# Tuning a nanobody against a DUF424 family protein

Target, a DUF424 family protein from Infirmifilum (possibly a single domain of it): MRRIAVKVHTSGQYTLLAMCDEDLLGKEVNHGRVRVKFTEGFFGDNLLDPDSPELDAMLARADSITAFGRTCVERLARTFPSVSEAMIEVGGIPHVQIFKVPFE

Starting nanobody (VHH): QVQLQESGGGLVQPGGSLRLSCAASGSISGTLFIGWYRQAPGKQREQVATIALLGRLVYADSVKGRFTISRDNAKNTVYLQMNSLKPEDTAVYYCNAYIIDVDDDFYISWGQGTQVTVSS

The site lay mainly on target strands bearing Y14, L16, V34, V36, F68, I88, H95, Q97 and F99, together with helical F42 and nearby loops. The nanobody met it with all three CDRs and part of its framework. Residues are numbered sequentially along each chain, not by an antibody scheme, and every replacement was made in the binder. All structures and binding outcomes here were computed, and none was measured.

## Step 1: L53H and V58F

In CDR2, L53 rested against target F68 and H95, and V58 against target F99. The double replacement ranked far lower than the starting design, which remained the working design. No reliable binding arrangement emerged, so there were no new contacts to examine. A polar ring at 53 or extra bulk at 58 may have disturbed the fit.

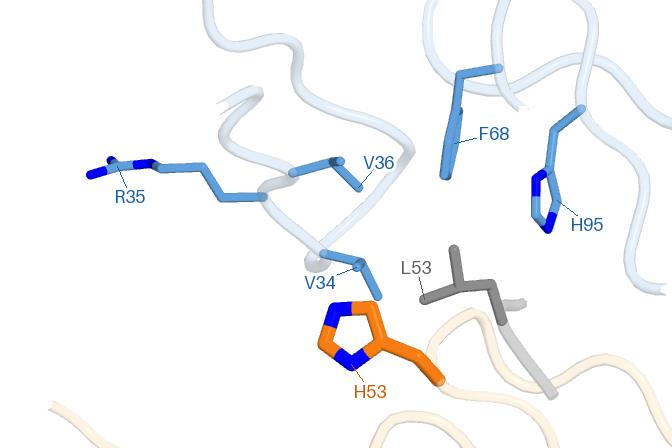
L53H near target V34, V36, F68 and H95, with the old side chain gray, the new one orange and target residues blue. These views use one predicted model apiece and draw its polar contacts as dashes; the description keeps to bonds found in a majority of the models.

## Step 2: I100M and F106W

Both CDR3 residues touched target F42, and F106 also reached H9 and G41. The pair was predicted to improve binding and became the working design.

M100 lay against target R35 and K37. W106 contacted V36 and F42 and hydrogen-bonded to the K37 backbone, while binder D104 gained a salt bridge to R35. Tryptophan offers a ring NH that phenylalanine lacks, a plausible advantage here, though neither replacement was tested alone.

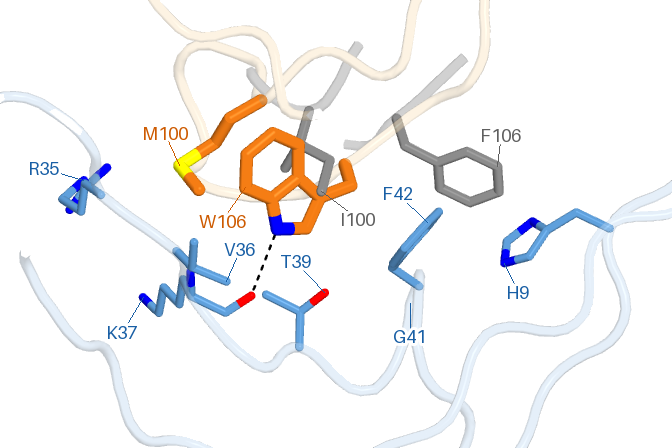
F106W and I100M with target R35, V36, K37 and F42.

## Step 3: L53Y and I108F

L53 touched target F68 and H95, while I108 in CDR3 touched H9 and F42. Predicted affinity was far lower, and both replacements were dropped.

Y53 shifted to target V34, V36 and V90 and made a backbone hydrogen bond to Q97. F108 spread over H9, T10, S11, Y14 and L16. Both rings found new partners but left F68, H95 and F42 behind, which may have mattered more.

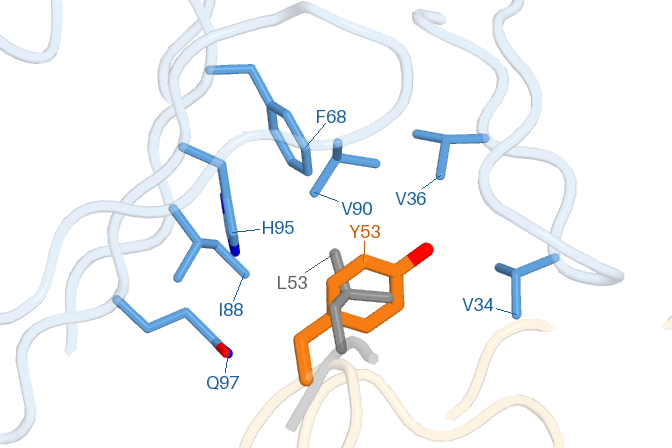
L53Y among target V34, V36, F68, V90, H95 and Q97.

## Step 4: R56S and W106F

R56 in CDR2 only grazed target A86 and Q97, whereas W106 engaged V36, F42 and the K37 backbone. This variant came out behind in the prediction.

S56 had no lasting partner, and F106 retained only F42. The salt bridge from binder D104 to target R35 also disappeared. Losing the tryptophan's hydrogen bond was a likely cost, although shortening R56 could have contributed.

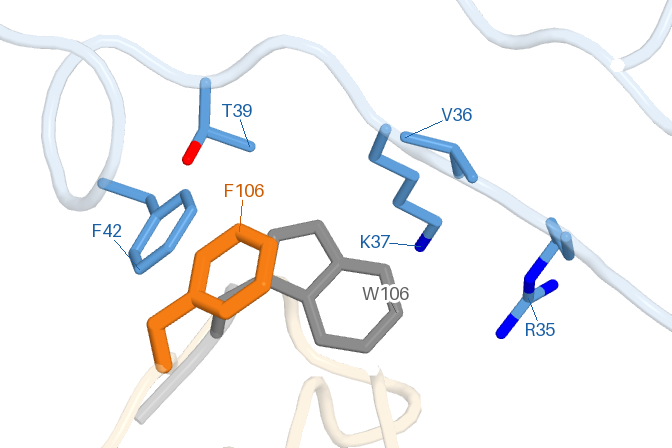
W106F beside target V36, K37 and F42.

## Step 5: F33L

F33 in CDR1 sat against target T66 and Q97. With leucine there, the design ranked far higher and became the working design.

L33 kept Q97 and reached F99. Binder L32 took up contact with T66, and L54 regained target V90. The smaller, more flexible side chain probably let neighbouring residues settle against the strands while keeping this spot hydrophobic.

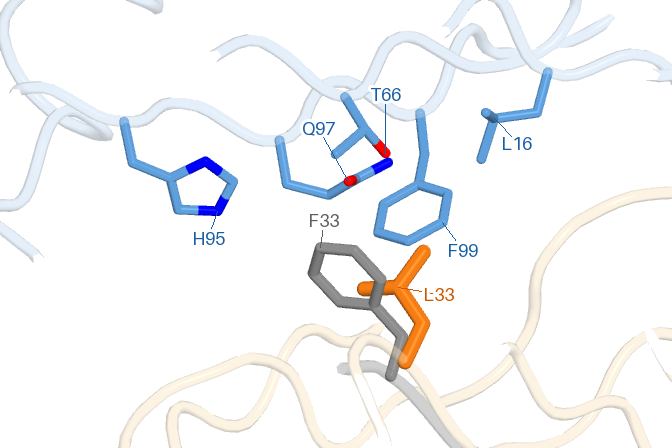
F33L with target T66, Q97 and F99.

## Step 6: L53T and R56I

L53 now nestled among target V36, F68 and H95. R56 leaned on I88 and hydrogen-bonded to the A86 backbone. Replacing both was predicted to impair binding severely.

T53 contacted only H95, with which it formed a hydrogen bond, and I56 kept I88 but lost the bond to A86. Binder L32 also came away from F42 and T66. The new polar contact apparently could not offset these losses.

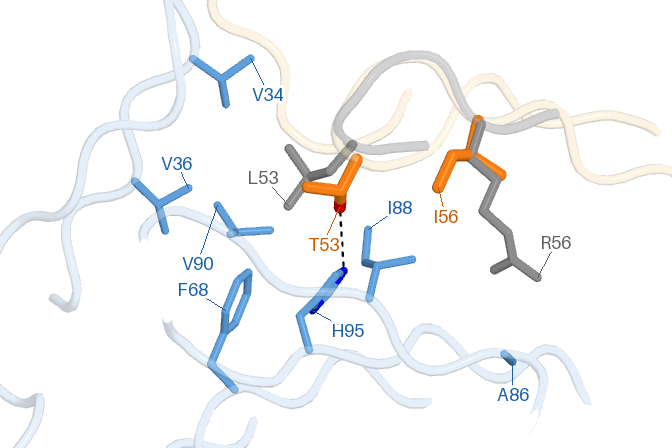
L53T and R56I near target V36, F68, A86, I88 and H95.

## Step 7: T31S and Y107F

Neither T31 in CDR1 nor Y107 in CDR3 touched the target consistently. Predicted affinity was essentially unchanged, and the working design was retained.

S31 and F107 likewise stayed clear of the target. A few contacts shifted elsewhere, but trimming a methyl and a hydroxyl outside the interface seemed to matter little.

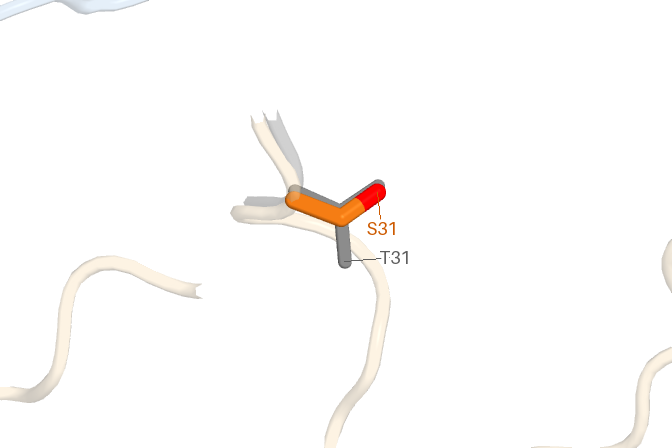
T31S, with no target residue close enough to be drawn.

## Step 8: L32Q and M100Y

L32 in CDR1 lay against target F42, T66 and F68, and M100 against K37. The variant fell far behind in the prediction.

Y100 still touched K37, but Q32 found no stable partner, and binder D104 lost the salt bridge it then had with K37. A polar amide in place of leucine beside aromatic rings was the likelier problem, though the tyrosine could not be cleared.

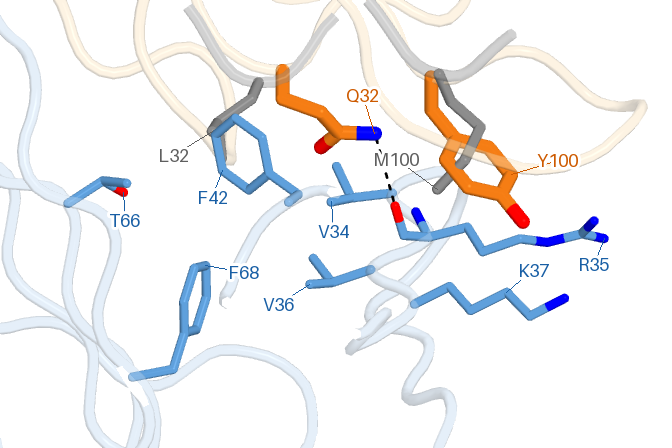
L32Q and M100Y with target K37, F42, T66 and F68.

## Step 9: L53E

L53, in contact with target V36, F68 and H95, was replaced on its own. Glutamate was expected to reduce affinity sharply.

The complex could not be modelled with confidence. Burying a carboxylate in a largely hydrophobic pocket would cost it its surrounding water with little in return. Taken with the histidine, tyrosine and threonine variants, this suggested a need for both leucine's shape and its nonpolar character.

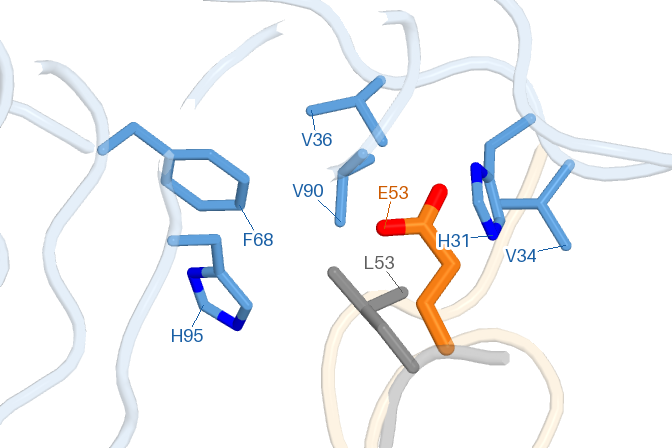
L53E near target V36, F68 and H95.

## Step 10: T31S

T31, which had no regular target partner, was now changed alone. The design ranked about level with the working design and was not adopted.

S31 also stayed out of contact. Binder L33 and Q44 lost touch with target F99 and P102, respectively, without evident cost.

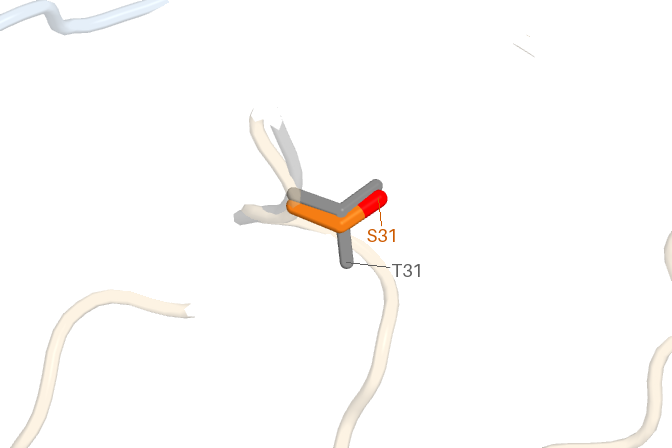
T31S, with no target residue within drawing range.

## Step 11: L33F and W106L

L33 touched target Q97 and F99, and W106 held V36, F42 and the K37 backbone. Predicted affinity was lower with these replacements.

F33 returned to T66 and Q97, while binder L32 left F42, T66 and F68 for V36. L106 kept only F42. Undoing step 5 could have been enough to explain the decline, so the effect of L106 remained uncertain.

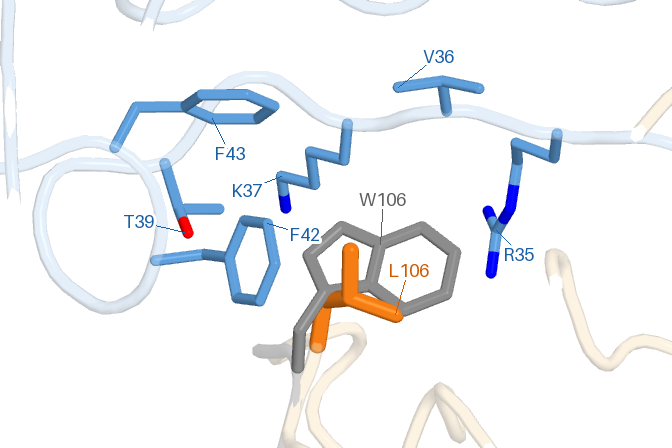
W106L beside target V36, K37 and F42.

## Step 12: R56N and Y98F

R56 contacted target I88 and the A86 backbone, while Y98 in CDR3 rested on L16 and F42. Together the replacements ranked far lower.

F98 kept the tyrosine's partners, but N56 made no persistent contact. Binder Q39 also lost its hydrogen bond to target Q13. The contacts pointed more toward position 56, where arginine's reach may have been useful, but that replacement was not isolated.

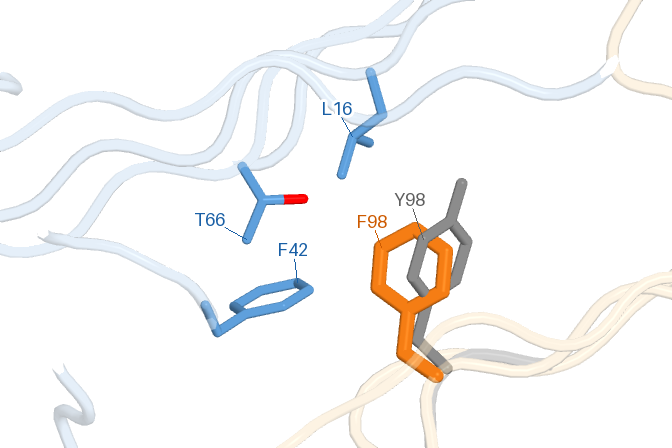
Y98F with target L16, F42 and T66.

## Step 13: Y98I and Y107F

Y98 touched target L16 and F42, and Y107 had no consistent partner. This combination was expected to enhance affinity and was carried forward.

I98 contacted F42 alone, and F107 remained off the target. Binder I108 gained F42, while L32 lost T66 and M100 lost K37. Because Y107F had been part of a neutral pair in step 7, Y98I was the more probable source of the gain. Its compact side chain may have fitted better beside F42.

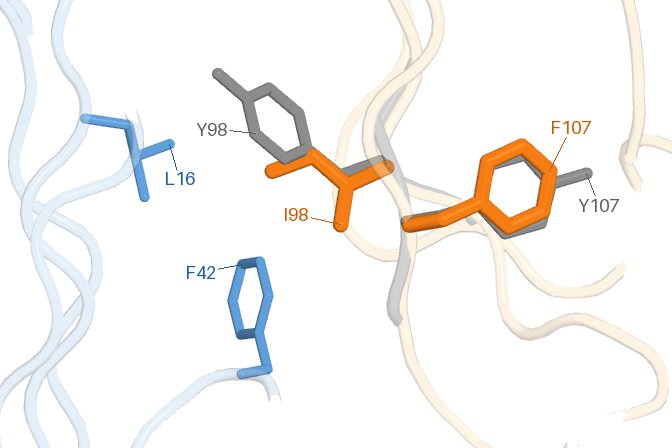
Y98I and Y107F with target L16 and F42.

## Step 14: I98M

I98 rested against target F42. Methionine in its place came out behind in the prediction, so isoleucine stayed.

M98 touched both L16 and F42, and binder Y37 gained target F99. These added contacts did not explain the decline. Isoleucine's more rigid, branched shape may simply have suited the position better.

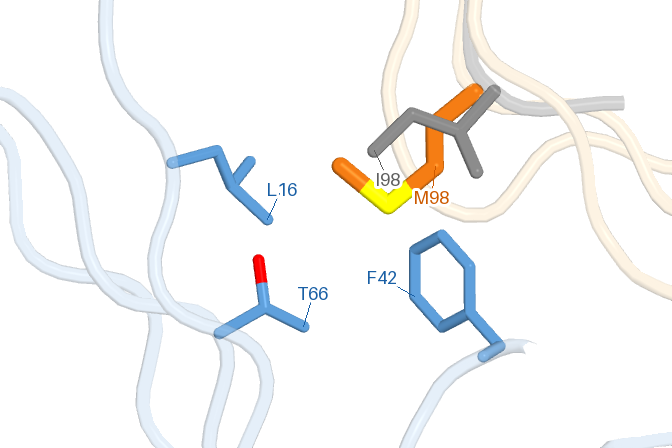
I98M with target L16, F42 and T66.

## Step 15: D105Y and I108Y

D105 in CDR3 hydrogen-bonded to target T39 and lay against T39 and G41, while I108 touched H9 and F42. The two tyrosines were predicted to impair binding.

Y105 lost hold of the target. Y108 extended along H9, T10, S11, T15 and L16 but left F42, much as F108 had. Either the missing hydrogen bond or the displaced side chain at 108 could have been responsible.

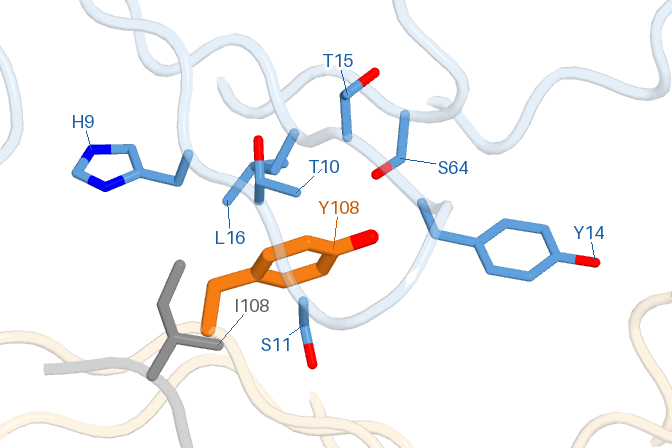
I108Y along target H9, T10, S11, T15 and L16.

## Step 16: W106M and I108Y

W106 engaged target V36, F42 and the K37 backbone, with I108 nearby on H9 and F42. The variant ranked far lower.

M106 retained only F42, and Y108 touched H9 and L16. Binder L53 and L54 lost V36 and V34, respectively. The drop exceeded that in step 15, which shared I108Y, consistent with an added cost from removing the tryptophan.

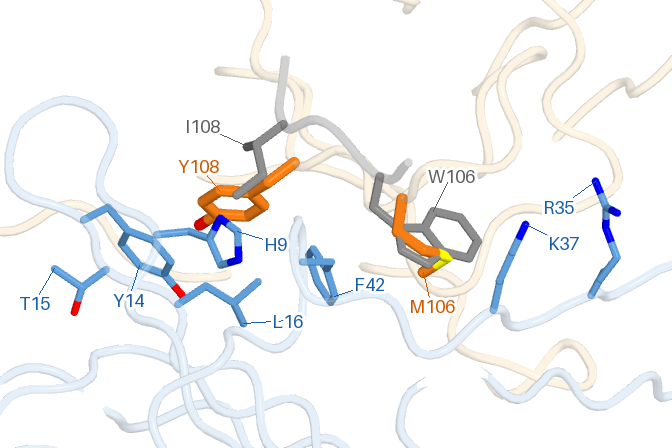
W106M and I108Y with target H9, L16, K37 and F42.

## The final design and what the target favors

The best design came from step 13 and carried F33L, Y98I, I100M, F106W and Y107F. It ranked far higher than the start, with a confidently predicted interface.

Final sequence: QVQLQESGGGLVQPGGSLRLSCAASGSISGTLLIGWYRQAPGKQREQVATIALLGRLVYADSVKGRFTISRDNAKNTVYLQMNSLKPEDTAVYYCNAIIMDVDDDWFISWGQGTQVTVSS

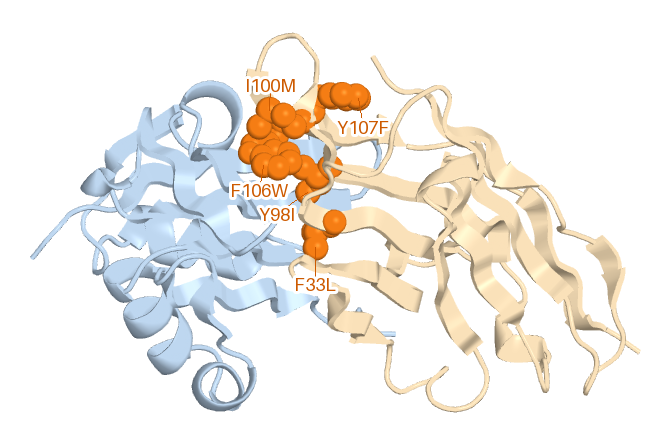
The final complex, with the target pale blue, the binder pale orange and side chains that differ from the start as orange spheres.

The predictions favored aliphatic side chains of moderate size over much of this site. The clearest cases were binder L33 against target Q97 and F99, L53 among V36, F68 and H95, and isoleucine rather than methionine at 98 beside F42. Binder L32 and I108 also met F42, while the untested L54 covered target H31, V34, I88 and V90.

Paired replacements suggested keeping tryptophan at binder position 106, where it combined ring contact with a hydrogen bond to the target K37 backbone. They also supported R56 beside target I88 and, more tentatively, D105 at T39. Binder D104 paired with target K37, and positions 31 and 107 tolerated conservative changes.

The predictions argued against charge at binder position 53 and phenylalanine at 33. With less certainty, they disfavored other polar or aromatic residues at 53, glutamine at 32, rings at 108 and shorter side chains at 56. Reaching more target residues did not by itself raise predicted affinity, and a close hydrophobic fit around target F42 and F68 appeared to matter more.